# A nanobody against the His44 surface of ERCC4

The binder covered a surface of ERCC4 from Comamonadaceae formed by short strands, a histidine-bearing loop and the end of a nearby helix. The binder was a nanobody (VHH) of 125 residues. All structures and all changes in binding described here came from computation, not experiment.

Target sequence: MAGKFPISVDMREQRSGVTQILERSQVVSVEYVELAVGDFVLSHDVVVERKEATDMINSILDRRLFGQVAQMKANYTRPIILIEGDIFNTRSAINPDALRGALSWLTVIEGVGLLHSRSAAETASFIEVATRHAQEGLGYDNPLRGSKPKDLAVLAHFAVEGLPGCGPGTAKKLLGHFGSAERVFAASVDELCAVKGIGRKTADQIRELLSFTVARS

Starting nanobody: DVQLVESGGGLVQPGGSLRLSCAASGRDFSSRSMGWFRQAPGKAREFVVAILGRGGGDDAVSLEGRFTISRDNAKNTVYLQINSLRPEDTAVYYCASILFASPKLVDRPGAYQYWGQGTLVTVSS

The two are predicted to dock like this:
């Protein structure tokens, strides 16, 4: 009881096999809520819409899917569609290319998470894991960029590559000309323009960033 | 079930300040999003301020800068500080709660599942 992660479950999902499993979970505790959109809310950001394979197909054909996705994105930053069952092996006559098109639209165009589950038990297991990630996180802050190099020489290039218009080639030229990241960051527009491959537009953008003053608390 | 009990209402003069409290019962208080609403006689319920629970950031959403919300998770209590009180602030103030509120919907009464019975604030000279 202590240490379970609470989740919100839409009242209309109360009779599903997934919810019955989750009610006995050692990982999550279920609170039923009348949700405007989605079936499971795992955090302020994460909502899951569970769709059995035939309902997924029907929602594509009758266009309900598009409205549901728009509502999920309007209210949550990390919406997920979970398809329970095999969408490519049903009794529907839908063109498989239409299914692939809809799945591509969902993920590539709309940026919605897409997961497959074979059963209510597998769906419940996913919800337990996803809830832990959504509420407990990975144990560190997410940086704006991925990992940082450890070698100082590489790290100096990494820093300069963060500047507007500065890819690996440009960063190499800047460090070669100025000798250190400190000197690159201190350079004037005219000094930056002296470097081959740096135009005034890029130099202006660099100085605009480096002179930008953030709001102080 | 969550139960909410507001307190701290009363009669105050214009320009004064008042701090309202909302004591919550039930589990998972630190995870819950909390809101304050008010309703003047004959008017619709109006959003005042909200604060998201754990994982929703430290952001409070407020009607105006005169209203400040804070929470004490150890005491299962949320507070509404009202500064520079005006006669039009006279209303019954309600505390509301839900486990996870969408940041985009926290200003809507329909986003909340549990409500207190309210505490009256009267601003008059």
């Amino acid at each position: 009881m202590a240490g379970k992660f609470p989740i919100s479950v839409d009242m209309r999902e109360q009779r599903s096999g997934v919810t019955q499993i989750l009610e006995r979970s050692q990982v999550v505790s279920v609170e039923y809520v009348e949700l405007a959109v989605g079936d499971f809310v795992l955090s302020h950001d994460v909502v899951v819409e569970r769709k059995e394979a035939t309902d997924m197909i029907n929602s594509i054909l009758d266009r309900r899917l598009f409205g549901q996705v728009a509502q999920m994105k309007a209210n949550y930053t990390r919406p997920i569609i979970l398809i329970e069952g095999d969408i490519f092996n049903t009794r529907s006559a839908i063109n498989p290319d239409a299914l692939r098109g809809a799945l591509s639209w969902l993920t590539v165009i709309e940026g919605v998470g897409l997961l497959h589950s074979r059963s209510a038990a597998e769906t419940a297991s996913f919800i337990e894991v996803a809830t832990r990630h959504a509420q407990e996180g990975l144990g560190y802050d997410n940086p704006l960029r991925g990992s940082k190099p450890k070698d100082l020489a590489v790290l100096a290039h990494f820093a300069v590559e963060g500047l507007p218009g500065c890819g690996p080639g440009t960063a190499k030229k800047l460090l070669g000309h100025f000798g250190s990241a400190e000197r690159v960051f201190a350079a004037s527009v005219d000094e930056l323009c002296a470097v081959k491959g740096i135009g005034r537009k890029t130099a202006d953008q660099i100085r605009e960033l480096l002179s930008f003053t953030v709001a102080r608390s | 079930d969550v139960q909410l009990v507001e307190s701290g209402g009363g009669l105050v003069q214009p320009g004064g300040s008042l701090r309202l409290s909302c004591a919550a019962s039930g589990r998972d208080f630190s995870s819950r999003s909390m809101g304050w609403f008010r309703q003047a006689p004959g008017k619709a319920r109006e959003f005042v301020v909200a604060i998201l629970g754990r994982g929703g950031g430290d952001d409070a959403v407020s009607l105006e800068g005169r209203f400040t919300i804070s929470r004490d998770n150890a005491k299962n209590t949320v507070y509404l500080q009202i500064n520079s009180l005006r006669p039009e602030d006279t209303a019954v103030y309600y505390c509301a709660s839900i486990l996870f509120a969408s940041p985009k919907l926290v200003d809507r009464p329909g986003a909340y599942q549990y409500w207190g019975q309210g505490t009256l604030v009267t601003v008059s000279s």

Residues are numbered sequentially along each chain, not by an antibody scheme. At the start, binder Phe100 lay against target Val41 to His44, and binder Gly53 and Ala101 made backbone hydrogen bonds to that histidine. Binder Leu99 rested on target Pro6, Ile7 and Glu31, and binder Arg32 formed a salt bridge with that glutamate. Each candidate carried replacements in the binder and was compared with the reference, the best design up to that point, from which it was made.

## CDR2 and its neighbouring loops

Candidate 1 carried p.Gly55Arg, at a CDR2 glycine that only grazed target His44. The replacement was predicted to strengthen binding, and the candidate became the reference. Arg55 hydrogen-bonded to the backbone of target Gln135 and lay against Glu136. Binder Ser33 and Arg54 engaged target His44, and Arg54 formed a salt bridge with target Asp45, although binder Lys104 lost its bond to target Ala74. The long side chain probably helped by reaching a helix that glycine could not.

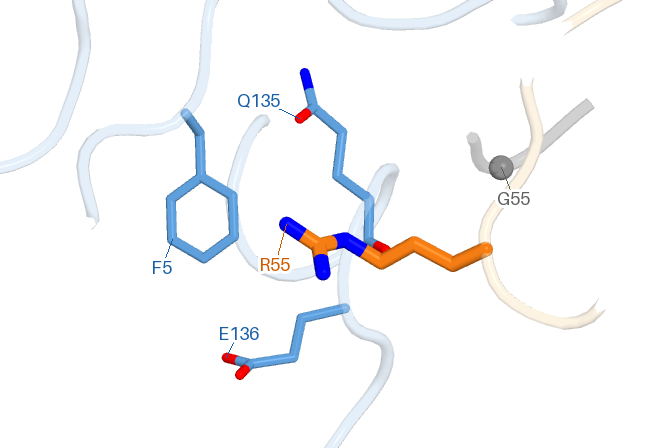
The p.Gly55Arg site with target Phe5, Gln135 and Glu136, the old binder laid onto the new pose (old side chain gray, new one orange, target residues blue). Throughout, dashed lines are the polar contacts of just the one model drawn; the text counts only contacts that most of the models share.

Candidate 2 combined p.Arg54Phe, p.Arg55Ala, p.Phe100Tyr and p.Ser102Val. On the target, the arginines had engaged His44, Asp45, Gln135 and Glu136, the phenylalanine had covered Val41 to His44, and the serine had bonded to the Asn75 backbone. Binding was predicted to weaken greatly, so the reference stood. No reliable pose emerged. Losing the salt bridge and hydrogen bonds may have contributed, but no single replacement could be blamed.

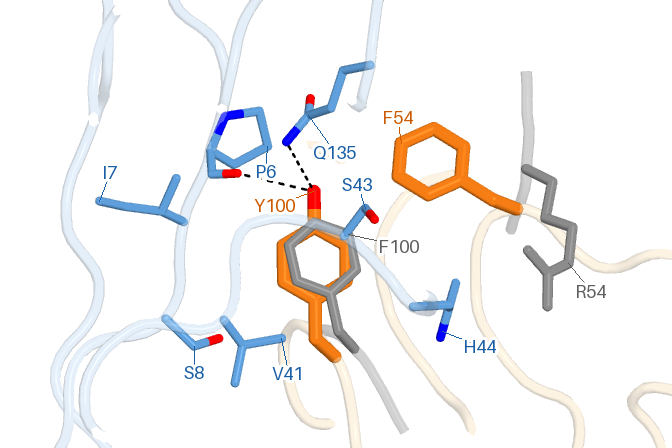
The p.Phe100Tyr and p.Arg54Phe sites with target Pro6, Val41, Ser43, His44 and Gln135.

Candidate 3 introduced p.Arg27Leu, p.Ser33Trp, p.Gly53Ser and p.Arg55Met. Binder Arg27 had hydrogen-bonded to target Ser29 and Val30, Ser33 and Gly53 to target His44, and Arg55 to target Gln135. The set was predicted to weaken binding sharply and was dropped. The binder could not be placed with confidence. Lost polar contacts or crowding near the histidine were possible causes.

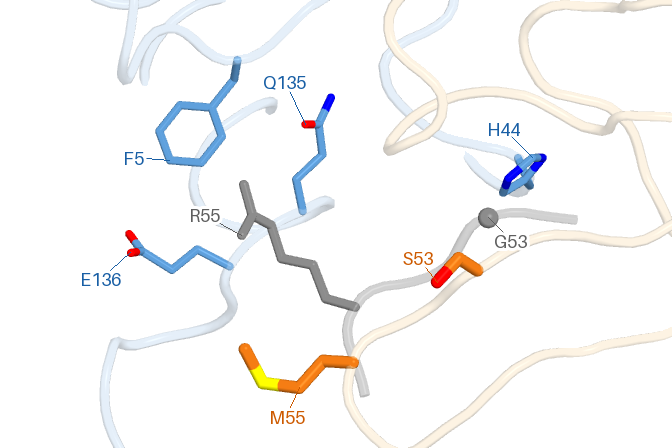
The p.Arg55Met and p.Gly53Ser sites with target Phe5, His44, Gln135 and Glu136, the candidate laid onto the earlier pose.

In candidate 4, p.Gly53Tyr altered a CDR2 glycine whose backbone bonded to target His44. This was predicted to weaken binding, and glycine stayed. Tyr53 preserved the bond but added no contact, while binder Arg54 no longer rested on the histidine. The bulky ring may have disturbed a loop shape that glycine allowed.

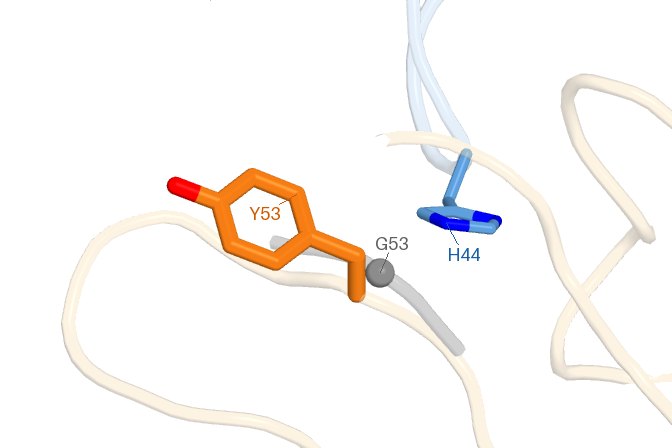
The p.Gly53Tyr site beside target His44.

## The rim of the interface

Candidate 5 carried p.Leu105Asp, at a CDR3 leucine lying against target Asn75. Binding was predicted to weaken, leaving the reference unchanged. Asp105 bonded to the backbone of target Ala36, and the pose shifted. Binder Ser31 and Ser102 gained contacts, but Asp28 left target Pro6, and Ser33 and Leu52 left target His44. Trading a nonpolar contact for a charge apparently cost more than the new contacts returned.

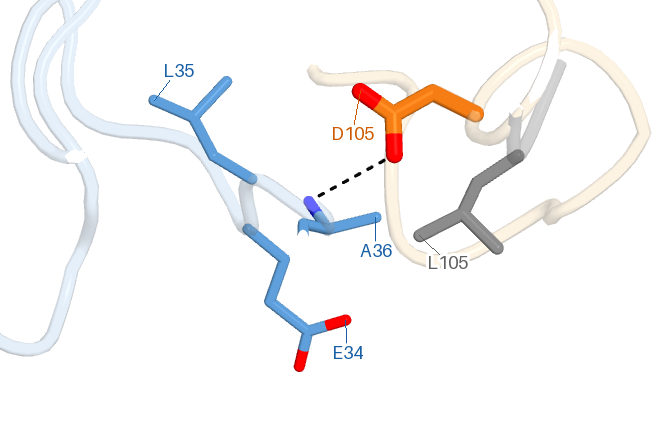
The p.Leu105Asp site with target Glu34, Leu35 and Ala36, the old binder laid onto the new pose.

Candidate 6 brought together p.Asp28Tyr, p.Ser33Ala, p.Lys104Arg and p.Asp107Gly. Binder Asp28 had touched target Pro6 near the like-charged target Glu31, and Ser33 had bonded to target His44. Binder Lys104 had bonded to the target Lys73 backbone and touched Ala74, whereas binder Asp107 had no lasting contact. Together the replacements were predicted to strengthen binding, and all were carried forward.

Tyr28 lay against target Pro6 and Ser29 and hydrogen-bonded to the serine. Arg104 bonded to the backbones of target Lys73 and Tyr76 and touched Thr77. Binder Ser31 gained a backbone bond to target His44, while binder Tyr114 lost its bond to target Glu31. Relief of charge repulsion and arginine's broader hydrogen bonding were both plausible benefits, although this candidate could not separate them.

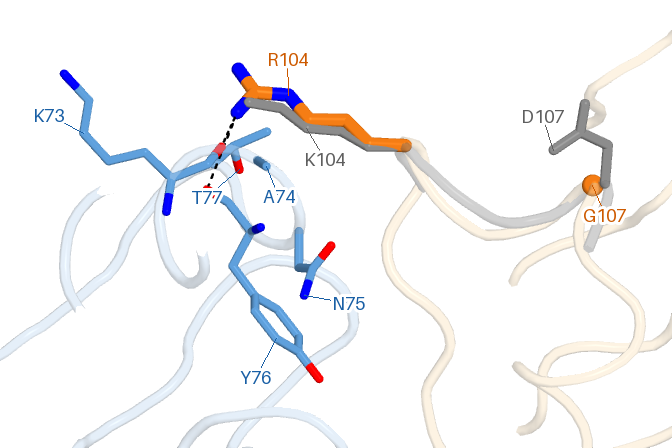
The p.Lys104Arg and p.Asp107Gly sites with target Lys73 to Thr77.

Candidate 7 made the replacement p.Gly56Asp at a CDR2 position without a stable target contact. It was predicted to leave binding about the same and was not retained. Asp56 likewise found no partner, which probably explained the tolerance. Elsewhere, binder Tyr114 regained its bond to target Glu31, and binder Pro103 lost contact with target His44.

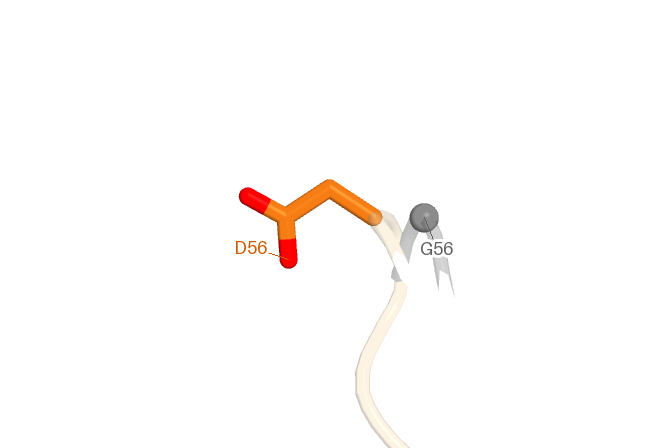
The p.Gly56Asp site, with no target residue near enough to be drawn.

In candidate 8, p.Tyr28Ile replaced the CDR1 ring that touched target Pro6 and bonded to Ser29. Isoleucine was predicted to weaken binding, so tyrosine remained. Ile28 reached only target Pro6, and binder Pro103 and Arg104 lost their packing against target His44 and Thr77, respectively. Nonpolar bulk alone seemed a poor substitute for tyrosine's reach and hydroxyl group.

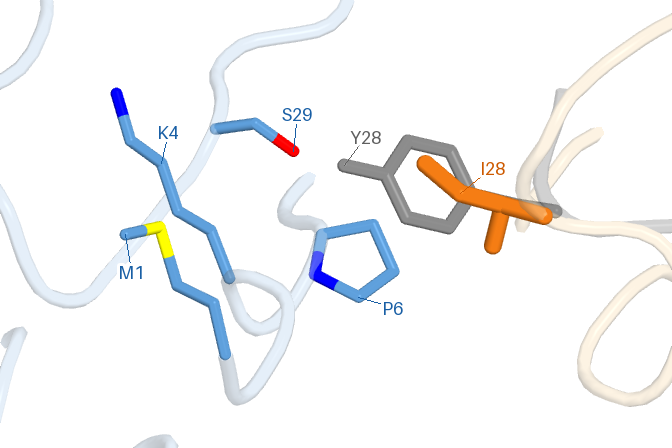
The p.Tyr28Ile site with target Met1, Lys4, Pro6 and Ser29.

Candidate 9 carried p.Pro103Arg, at a CDR3 proline resting on target His44. Binding was predicted to strengthen, making this the new reference. Arg103 itself held no steady contact. However, binder Ser102 formed a backbone-to-backbone hydrogen bond with target His44, Leu105 met target Tyr76, and Arg108 bonded to target Asn75, while Arg55 lost its packing against target Gln135. Removing proline's backbone constraint may have let the neighbouring residues settle against the target.

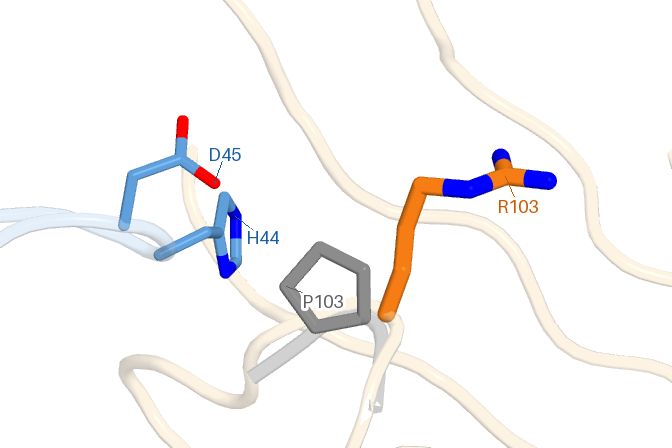
The p.Pro103Arg site with target His44 and Asp45.

## Target Glu31 and the segment from Val41 to His44

Candidate 10 applied p.Arg32Gly to the CDR1 arginine paired with target Glu31. The replacement was predicted to weaken binding severely and was discarded. No trustworthy pose was obtained. The salt bridge was probably an anchor, although glycine may also have loosened the loop.

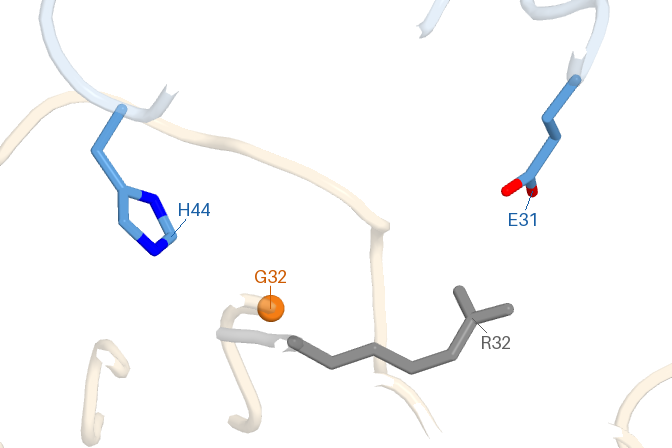
The p.Arg32Gly site with target Glu31 and His44.

In candidate 11, p.Phe100Ser changed the CDR3 residue that lay against target Pro6 and Val41 to His44. Binding was predicted to weaken greatly, and phenylalanine was kept. The binder's placement was uncertain. A small polar side chain presumably could not fill the space that the ring had occupied.

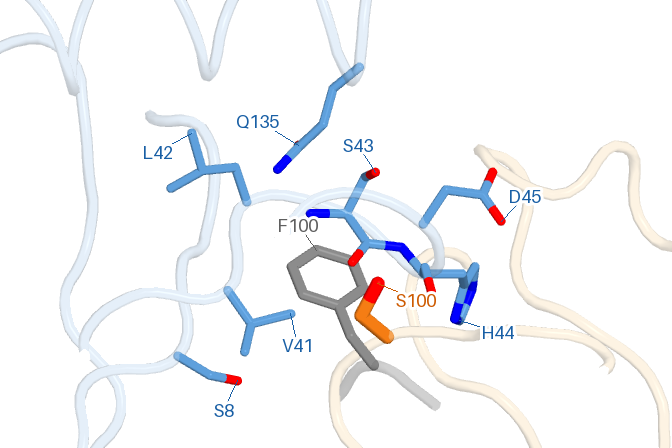
The p.Phe100Ser site with target Ser8, Val41 to Asp45 and Gln135, the candidate laid onto the earlier pose.

Candidate 12 carried p.Ala101Val, where the binder backbone bonded to target His44. Predicted binding was essentially unchanged, and the reference stood. Val101 kept the bond, probably because it did not depend on the side chain. Binder Arg104, Leu105 and Arg108 lost contacts with target Asn75 or Tyr76, and it was unclear why this carried no evident cost.

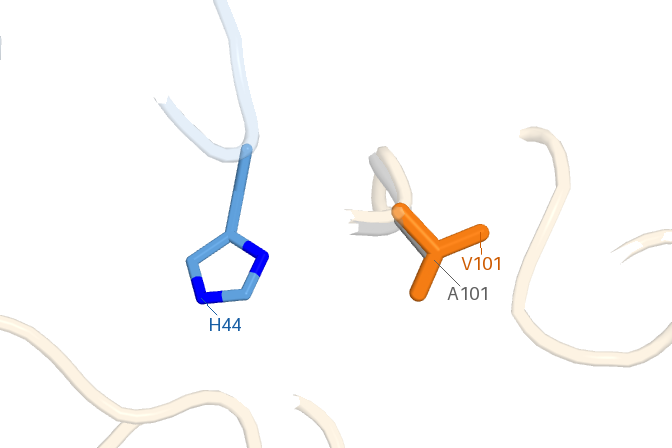
The p.Ala101Val site beside target His44.

Candidate 13 combined p.Tyr28Ser, p.Arg55Glu, p.Phe100Asp and p.Ala101Leu. Binder Tyr28 had touched target Pro6 and Ser29, Arg55 had met target Glu136, Phe100 had covered target Pro6 and Val41 to His44, and Ala101 had bonded to that histidine. The combination was predicted to weaken binding by a wide margin and was set aside. No dependable pose was found. Placing a charge in the ring's site and an acid near target Glu136 were likely liabilities, though neither was tested alone.

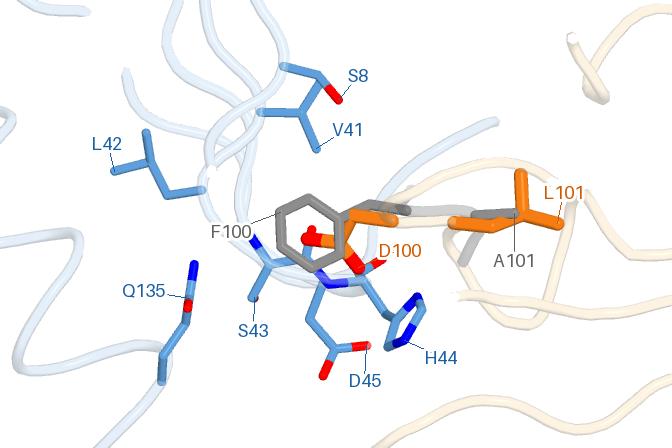
The p.Phe100Asp and p.Ala101Leu sites with target Ser8, Val41 to Asp45 and Gln135, the candidate laid onto the earlier pose.

Candidate 14 comprised p.Ser31Tyr, p.Gly53Arg, p.Ile98Glu and p.Arg104Lys. Binder Ser31 and Gly53 had made backbone bonds to target His44, and Ile98 had brushed target Val33. Binder Arg104 had bonded to target Lys73 and Tyr76 and touched Asn75 and Thr77. These replacements were predicted to weaken binding, and none was kept.

The backbone bonds to the histidine survived, and Tyr31 reached target Pro6 and Gln135. However, Glu98 sat near the like-charged target Glu31, Lys104 lacked the bond to target Tyr76, and binder Arg54, Arg55 and Leu105 lost packing contacts. Any of these changes could have outweighed the gains.

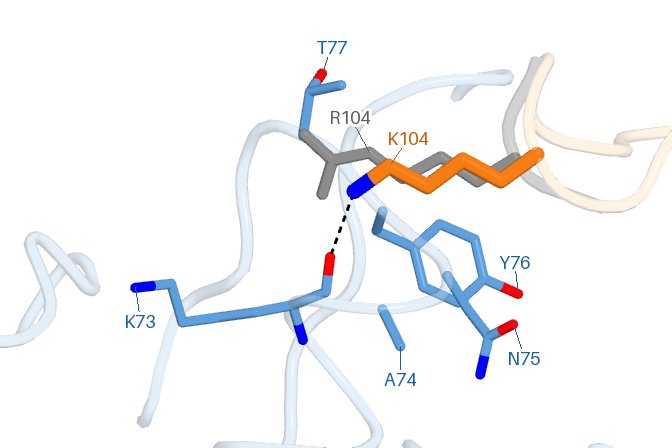
The p.Arg104Lys site with target Lys73 to Thr77.

Candidate 15 carried p.Phe100Trp, at the ring lying against target Pro6 and Val41 to His44. Tryptophan was predicted to weaken binding and was not adopted. It still covered target Val41 to His44, reached Gln135 and bonded to the Pro6 backbone, and binder Ile98, Leu99 and Tyr114 gained contacts. Yet binder Ser31 and Arg54 lost their hold on target His44, and the salt bridge to target Asp45 broke. The larger ring seemed to fit at the expense of the neighbouring loops.

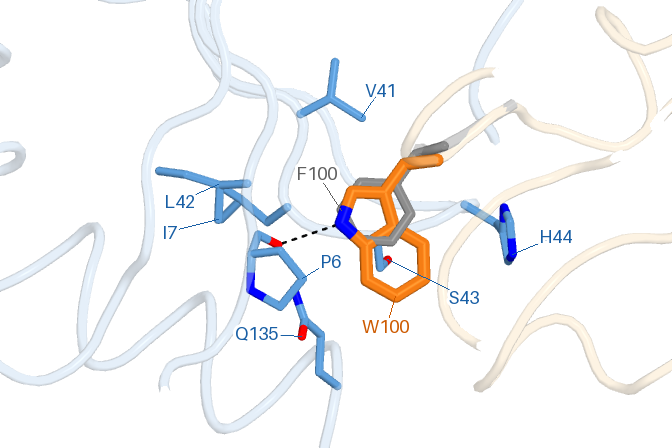
The p.Phe100Trp site with target Pro6, Ile7, Val41 to His44 and Gln135.

## The whole interface

Candidate 9 was the best design overall and was predicted to bind far more strongly than the starting nanobody. It carried p.Asp28Tyr, p.Ser33Ala, p.Gly55Arg, p.Pro103Arg, p.Lys104Arg and p.Asp107Gly.

Final nanobody: DVQLVESGGGLVQPGGSLRLSCAASGRYFSSRAMGWFRQAPGKAREFVVAILGRRGGDDAVSLEGRFTISRDNAKNTVYLQINSLRPEDTAVYYCASILFASRRLVGRPGAYQYWGQGTLVTVSS

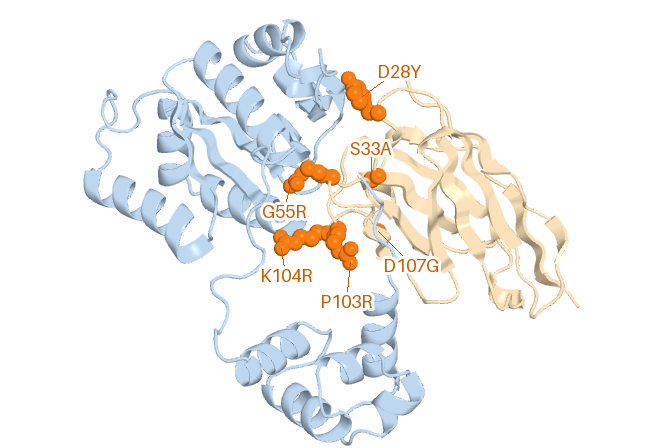
The final complex, with the target pale blue, the binder pale orange and side chains that differ from the start as orange spheres.

The predictions favored a binder anchored by phenylalanine at position 100, against target Val41 to His44, and by arginine at 32, opposite target Glu31. Around target His44 they favored backbone hydrogen bonds from binder positions 31, 53, 101 and 102, with glycine at 53, arginine rather than proline at 103, and Arg54 paired with target Asp45. At the rim they favored tyrosine at 28, a long arginine at 55 and nonpolar leucine at 105. Arginine at 104 was supported only in combination with other replacements. The predictions argued against removing the binder's Arg32 side chain, placing a small polar residue or a larger ring at 100, adding bulk at 53, or introducing an acid at 105 and, less certainly, near target Glu31 or Glu136.